Mutating a minibinder against PTS sugar transporter subunit IIA

A histidine on a strand, with isoleucine and leucine side chains nearby, marks this site on PTS sugar transporter subunit IIA from Gammaproteobacteria. The binder is a 68-residue minibinder with three helices. All structures are predicted, and every effect on binding is computed from them rather than measured.

Target sequence: MQLSDIITPSRVVSSLEGASKKRVLELTAEFIADESQMDSEDVYQGLIDRERLGSTGIGYGVAIPHCRLSCLNDDETRGYLIQLNQGIDFDAIDGQPVELLFVLLVPESTNQVHLNLLAQLADCFSNDQFRHDLQMATDASELYAIACQAFKTAAA

Starting binder: SNWSARYGVAKNILRIFAADLKAQGGVEESIRLAKELYKNLLKILEGNEKDEKELEKELKKLVKELKQ

This is the structural model for those sequences.
Amino acid sequence: MQLSDIITPSRVVSSLEGASKKRVLELTAEFIADESQMDSEDVYQGLIDRERLGSTGIGYGVAIPHCRLSCLNDDETRGYLIQLNQGIDFDAIDGQPVELLFVLLVPESTNQVHLNLLAQLADCFSNDQFRHDLQMATDASELYAIACQAFKTAAA
Amino acid sequence: SNWSARYGVAKNILRIFAADLKAQGGVEESIRLAKELYKNLLKILEGNEKDEKELEKELKKLVKELKQ
């Protein structure tokens, strides 16, 4: 399974407005709910419950909010790329404000751990030019194009 | 070159997602999956021996923490 398999043009957000971790996760859950017909409360609770175990901020202005959801259909993992309109405090490991989210939603029904996807995320987001290009993108169409090309060529 | 970013991201993903592994299957399974994740993350270090040694140290610390 590749990152390009789990993201579509409809799963990308440009310039999401939110000034706090909680507000950003609420807005993200609402977007995901609208895109997927899931209940936004279920998505938000999943994401925030995971954040309470420790921040998903991986450093370099990036976070990977994630959770397992019972409302997802069998074997359907989803990725969402969210560009924030400003850096927010995400309690990231390196103390840097977060400007980019990659949200990973996994069906509770699958026992698969998608370790290959995590390695692909590490490969892509370790690249300074990739992060910069996503941060400077002006709309969702440009964000998707940048991400899709990188995800198709990711090592793993 | 993105060497510092490659190690930093690999380390941070290893630590962040190992906590999820513990929640799924208990201590023994979480250690097994953490080692498997570590092997996948080695690929992004592109043969940098210093970074590989440092990531191995992080895995050992993590395994110790998972047993607690």
């Amino acid at each position: 399974m590749q990152l390009s398999d789990i993201i579509t043009p409809s799963r990308v957000v440009s310039s999401l407005e939110g000034a706090s971790k909680k507000r950003v996760l609420e807005l993200t859950a609402e977007f995901i709910a609208d895109e997927s017909q899931m209940d936004s409360e279920d998505v938000y609770q999943g994401l925030i419950d995971r954040e309470r175990l420790g921040s998903t901020g991986i450093g370099y202005g990036v976070a990977i909010p994630h959770c397992r959801l019972s409302c997802l259909n069998d074997d359907e993992t989803r990725g969402y790329l969210i560009q924030l309109n400003q850096g927010i405090d995400f309690d990231a490991i390196d103390g840097q404000p977060v400007e980019l989210l990659f949200v990973l939603l996994v069906p509770e029904s699958t026992n698969q751990v998608h370790l290959n996807l995590l390695a692909q995320l590490a490969d892509c987001f370790s690249n300074d030019q990739f992060r910069h290009d996503l941060q400077m993108a002006t709309d969702a169409s440009e964000l998707y194009a940048i991400a899709c090309q990188a995800f198709k060529t990711a090592a793993a | 070159s993105n060497w510092s970013a490659r190690y930093g991201v690999a380390k941070n993903i290893l630590r962040i997602f190992a906590a999820d592994l513990k929640a799924q299957g208990g201590v023994e399974e979480s250690i097994r999956l953490a080692k498997e994740l570590y092997k996948n993350l080695l690929k992004i270090l592109e043969g940098n021996e210093k970074d590989e040694k440092e990531l191995e140290k992080e895995l050992k610390k993590l395994v110790k923490e998972l047993k607690q």

Binder helix 1 lays Val9, Ile13, Ile16 and Phe17 across a surface that includes target Ile58, Ile64, Leu118 and Ala122. Binder Asp20 engages the histidine, target His66, along with target Arg50, while helix 2 covers target Leu115 through Asp123. Each step mutates the current lead, initially the starting binder, and only improvements are carried forward.

Step 1 changes Phe17 to Tyr, Leu37 to Tyr and Leu41 to Ile. Against the target, this variant is predicted to perform far worse than the current lead. Phe17 rests against target Ile64, His66 and Leu118, whereas Tyr17 trades the first two for Val113. On helix 2, Tyr37 keeps the leucine's partners and Ile41 meets target Ala119. The added hydroxyl at 17 may fit poorly, but no mutation is tested alone.

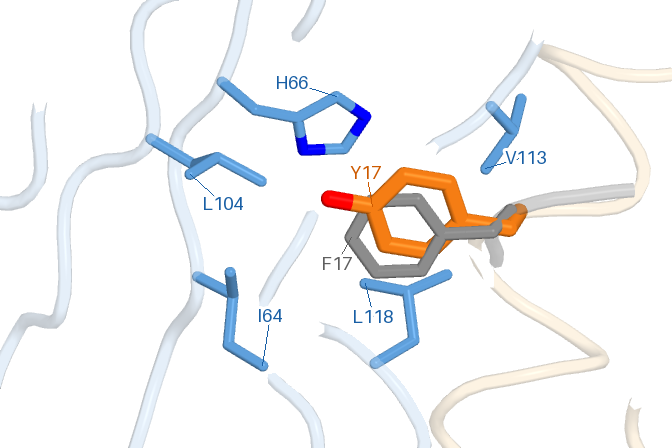
Phe17 to Tyr, with the old side chain gray, the new one orange, and target residues including Ile64, His66 and Leu118 blue. In every panel, a dashed line is a polar contact in that particular model; the discussion ignores those that don't recur across predictions.

Step 2 changes Gly8 to Glu, Ala19 to Thr and Asn40 to Lys. Predicted recognition of the target is better, and this becomes the current lead. Glu8 settles against target Tyr60, which glycine only grazes. Lys40 turns a marginal contact into packing with target Leu115 and a hydrogen bond to Asn116, while Thr19 has no steady partner. Longer reach may help, though the credit cannot be divided.

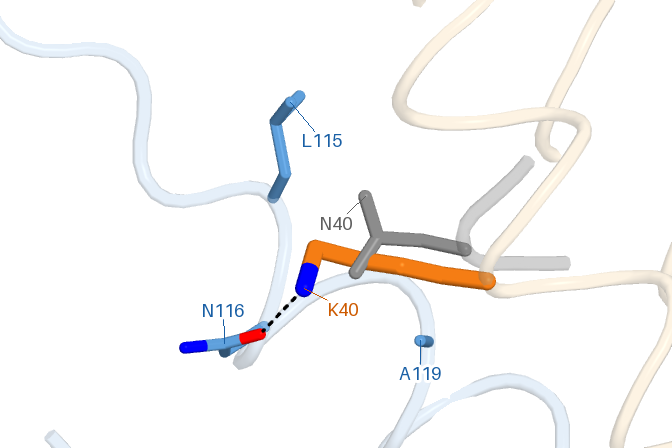
Asn40 to Lys beside target Leu115, Asn116 and Ala119.

Step 3 changes Glu36 to Gln on helix 2. The computed affinity roughly equals that of the current lead. Both side chains lie against target Leu115, suggesting that this contact does not need the charge.

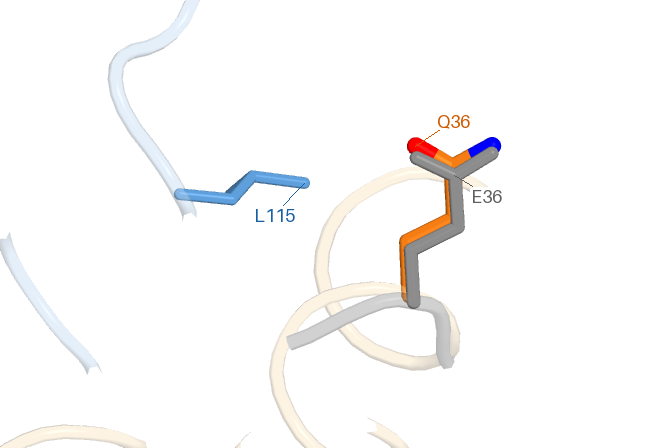
Glu36 to Gln beside target Leu115.

Step 4 changes Arg6 to His, Asn12 to Gly and Ile16 to Trp. Once these are introduced, the modelled interaction persists largely unaltered. Trp16 gains contacts with target Ile64, His66 and Leu118, but His6 loses the salt bridge to target Asp123 and Gly12 the hydrogen bond to the target's Ile58 backbone. Gains and losses may cancel.

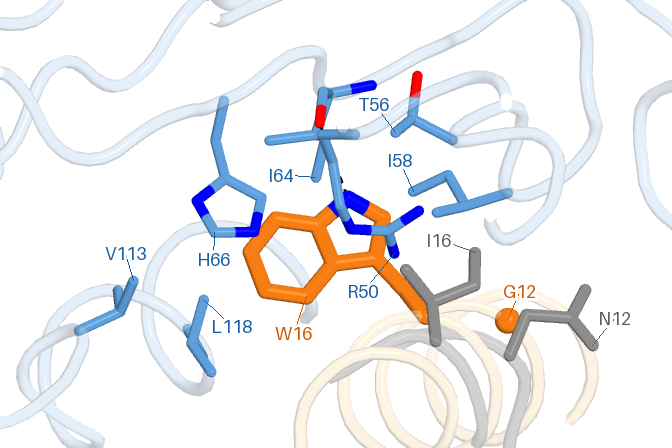
Ile16 to Trp and Asn12 to Gly near target Ile58, Ile64 and His66.

Step 5 changes Val9 to Ile, Gln24 to Glu and Lys40 to Met. The variant is predicted to perform on par with the current lead. Ile9 exchanges target Ser126 for Phe125, and Glu24 replaces hydrogen bonds to target Arg68 and Asn111 with a salt bridge to Arg68. Met40 leaves target Asn116 for Ala119.

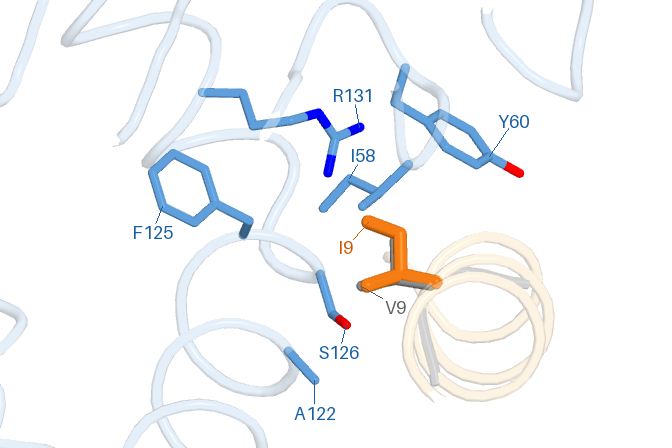
Val9 to Ile among target Tyr60, Ala122, Phe125 and Ser126.

Step 6 changes Ile13 to Val in the middle of helix 1. Predicted recognition is intact. The shorter side chain keeps target Ala122 but lets go of Ile58, Ile64 and Leu121, so those contacts appear to add little.

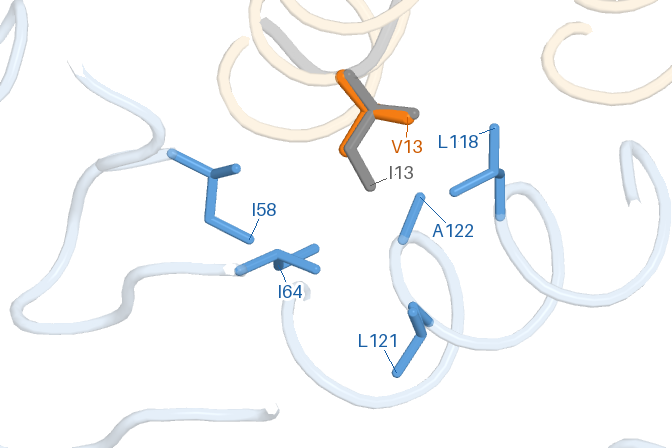
Ile13 to Val among target Ile58, Ile64, Leu121 and Ala122.

Step 7 changes Lys40 to Met alone. The expected affinity about matches that of the current lead. Methionine stays on target Leu115 and adds Ala119 while giving up the hydrogen bond to Asn116. That bond seems replaceable by nonpolar contact.

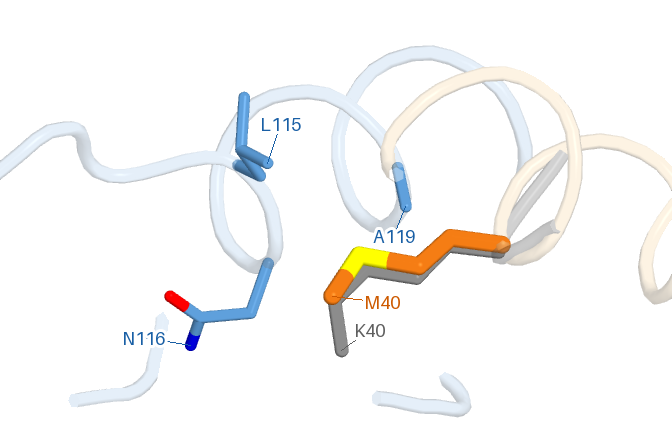
Lys40 to Met beside target Leu115, Asn116 and Ala119.

Step 8 changes Leu62 to Asn on helix 3. The modelled interaction strengthens, and the mutation joins the current lead. Neither residue makes steady contact with the target. Elsewhere, binder Ile13 shifts from target Ile64 to Leu118, binder Ile16 shifts from target Ile58 to Ile64, and binder Phe17 gains target Leu115. Helix 1 may sit differently, but no direct contact explains the gain.

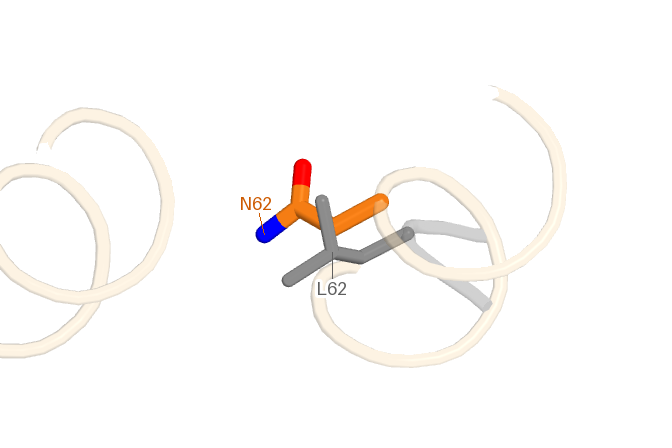
Leu62 to Asn, with no target residue close enough to draw.

Step 9 changes Ser4 to Arg early in helix 1. The variant is predicted to do about as well as the current lead. Like serine, arginine only brushes target Tyr60, and its charge finds no partner.

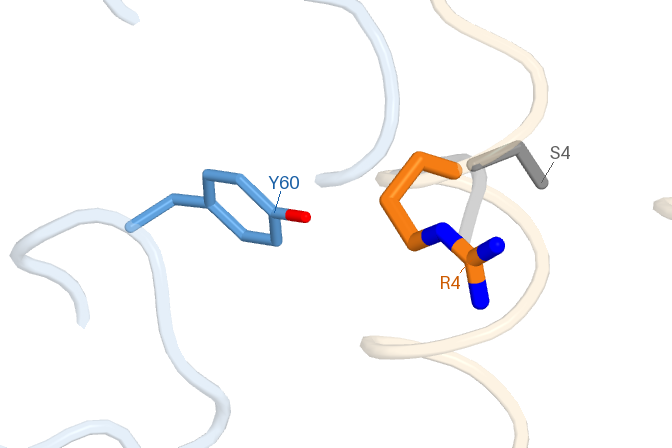
Ser4 to Arg near target Tyr60.

Step 10 changes Ala5 to Pro. Computed recognition is essentially unchanged. Proline keeps target Tyr60 and adds Ser126, while binder Leu37 loses target Leu115. Proline is probably tolerated because it sits near the start of the helix.

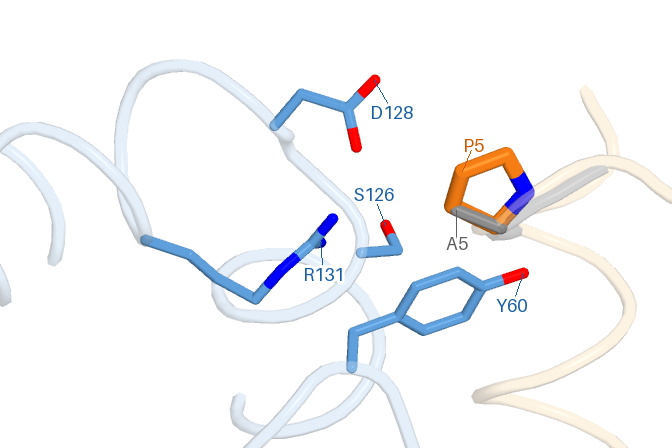
Ala5 to Pro near target Tyr60 and Ser126.

Step 11 changes Gln24 to Glu alone. Predicted affinity is level with the current lead. A glancing contact with target Arg68 becomes a salt bridge, whose benefit may be offset by the cost of drawing both charges away from water.

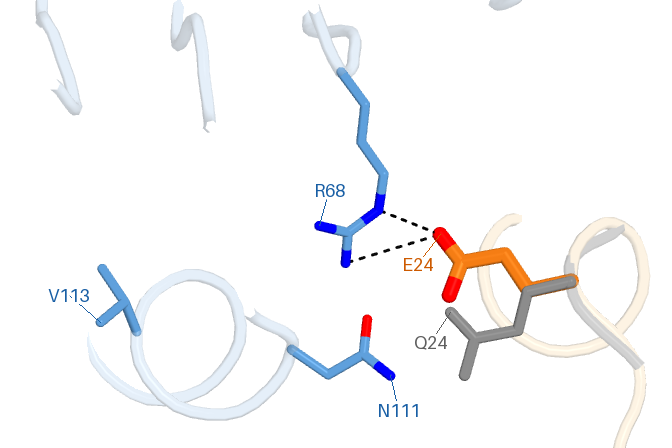
Gln24 to Glu near target Arg68, Asn111 and Val113.

Step 12 changes Arg15 to Trp and Lys40 to Ser. The modelled interaction holds steady. Arg15 skims target Ile93, whereas Trp15 leans on target Gly54. Ser40 gives up the lysine's packing with target Leu115 and Ala119 and its bond to Asn116. Either these are dispensable or the tryptophan compensates.

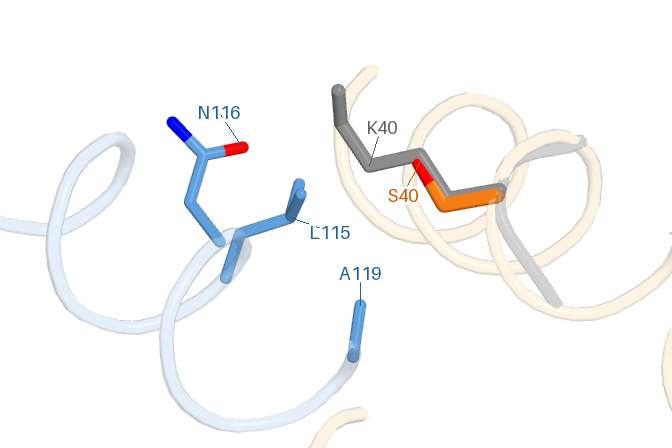
Lys40 to Ser beside target Leu115, Asn116 and Ala119.

Step 13 changes Ala34 to Leu on helix 2 and Asp51 to Tyr on helix 3. The variant is predicted to outperform the current lead and replaces it. Neither position has a steady target contact before or after. Binder Asn2 gains a hydrogen bond to target Asp128, and binder Arg15 one to the target's Ser55 backbone. The effect is presumably indirect and cannot be assigned to either mutation.

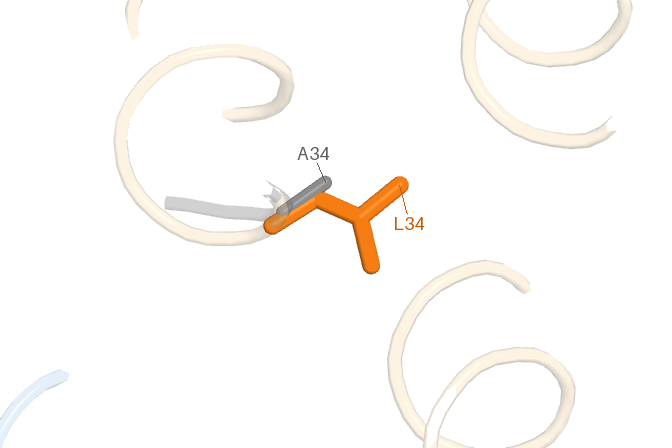
Ala34 to Leu, with no target residue close enough to draw.

Step 14 changes Asn12 to Asp and Ile13 to Val. Predicted recognition is preserved. Asp12 still touches target Ile58 but no longer hydrogen bonds to its backbone, and Val13 retains target Ile58, Leu118 and Ala122. The bond appears dispensable.

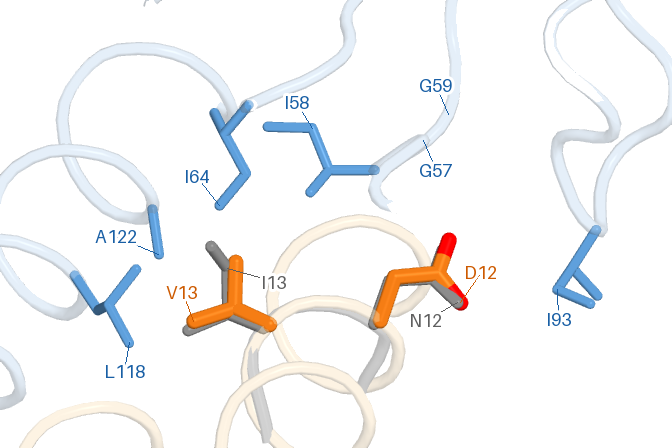
Ile13 to Val and Asn12 to Asp near target Ile58, Leu118 and Ala122.

Step 15 changes Asn12 to Glu and Leu21 to Val. The computed affinity is comparable to the current lead's. Glu12 also loses the backbone bond, though it stays on target Ile58 and reaches Ile93. Position 21 only grazes target Asn111 with either side chain.

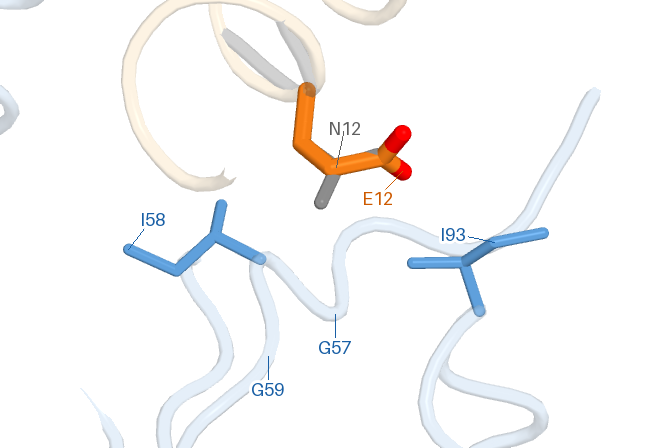
Asn12 to Glu near target Ile58 and Ile93.

Step 16 changes Glu8 back to Gly. The modelled interaction stays much the same. Glycine gives up most contact with target Tyr60 but removes a negative charge near target Asp94. Binder Ser4 and Val9 pick up contacts with that tyrosine, which may compensate.

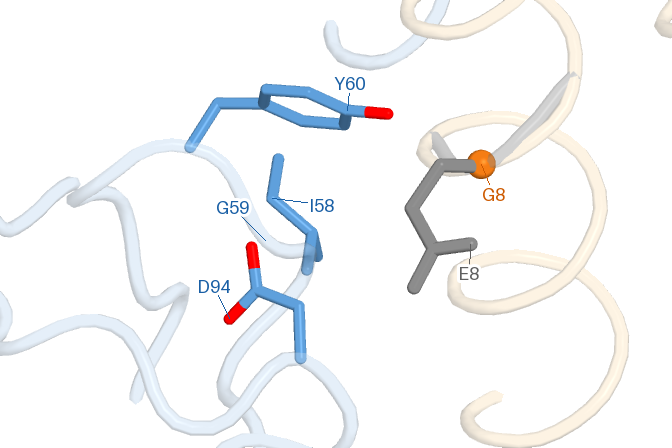
Glu8 to Gly near target Tyr60 and Asp94.

Step 17 changes Glu8 to Met, Ala23 to Trp and Lys40 to Tyr. The variant is predicted to perform worse than the current lead. Met8 touches target Tyr60 and Asp94 without the repulsion, and Trp23 makes fuller contact with target Leu53. Tyr40 keeps target Ala119 but loses Leu115. Ser40 loses that contact too without a net penalty, so poorly accommodated bulk is a possibility, but the contacts do not settle the cause.

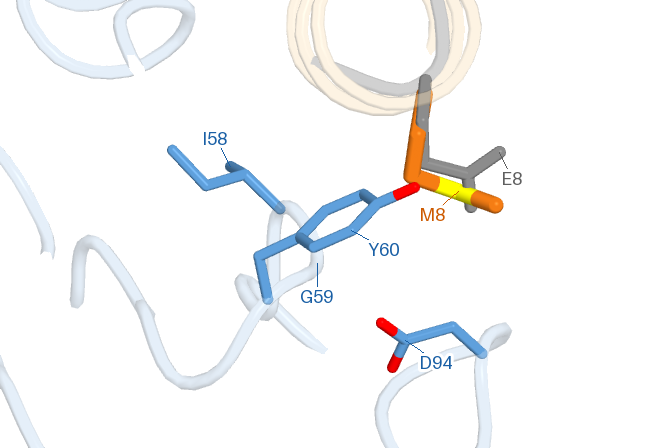
Glu8 to Met near target Tyr60 and Asp94.

Step 18 changes Thr19 to Glu, Leu33 to Tyr and Ile44 to Arg. Predicted recognition is about the same. Glu19 and Arg44 form salt bridges with target Arg50 and Asp123, respectively, and Tyr33 adds target Gln112. Packing with target Leu53 and Ala122 is lost at the newly charged positions, which may offset the ion pairs.

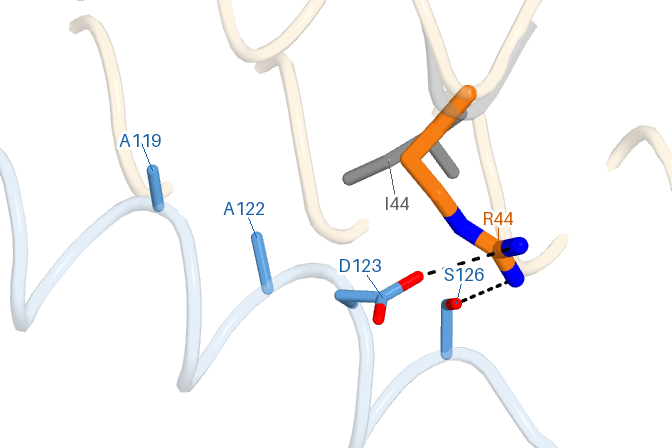
Ile44 to Arg near target Ala122 and Asp123.

Step 19 changes Ile13 to Val alone, now in the updated lead. The expected affinity is about equal to that lead's. Both residues contact target Ile58, Leu118 and Ala122, suggesting that either branched side chain suffices.

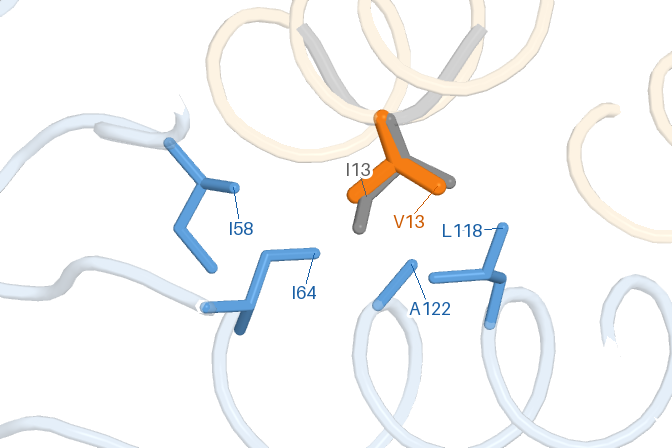
Ile13 to Val among target Ile58, Ile64, Leu118 and Ala122.

The best design comes from step 13 and is predicted to be far better than the start. It carries Gly8 to Glu, Ala19 to Thr, Ala34 to Leu, Asn40 to Lys, Asp51 to Tyr and Leu62 to Asn.

Final binder: SNWSARYEVAKNILRIFATDLKAQGGVEESIRLLKELYKKLLKILEGNEKYEKELEKELKKNVKELKQ

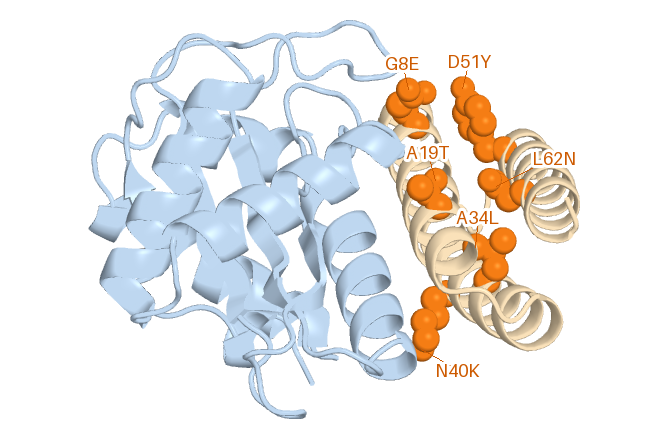
The final complex, with the target pale blue, the binder pale orange and the mutated side chains as orange spheres.

The predictions favor a nonpolar face on helix 1, with binder Val9, Ile13, Ile16 and Phe17 covering target Ile58, Ile64, Leu118 and Ala122. Valine serves equally at 13. On helix 2, binder Leu33, Leu37, Lys40 and Ile44 extend this face over target Leu115, Ala119 and Ala122, and methionine can replace the lysine. Binder Asp20 pairs with target Arg50 and hydrogen bonds to His66 and His114, although no step tests its importance.

Binder positions 4, 5, 8, 12, 24 and 36 accept other side chains, and variants with added salt bridges bring no predicted gain. The predictions do favor changes away from the interface: Asn62, and Leu34 together with Tyr51. They disfavor the combinations that bring in Tyr17 with Tyr37, or Trp23 with Tyr40, though no single residue can be blamed and aromatic side chains appear in tolerated variants at 15, 16 and 33.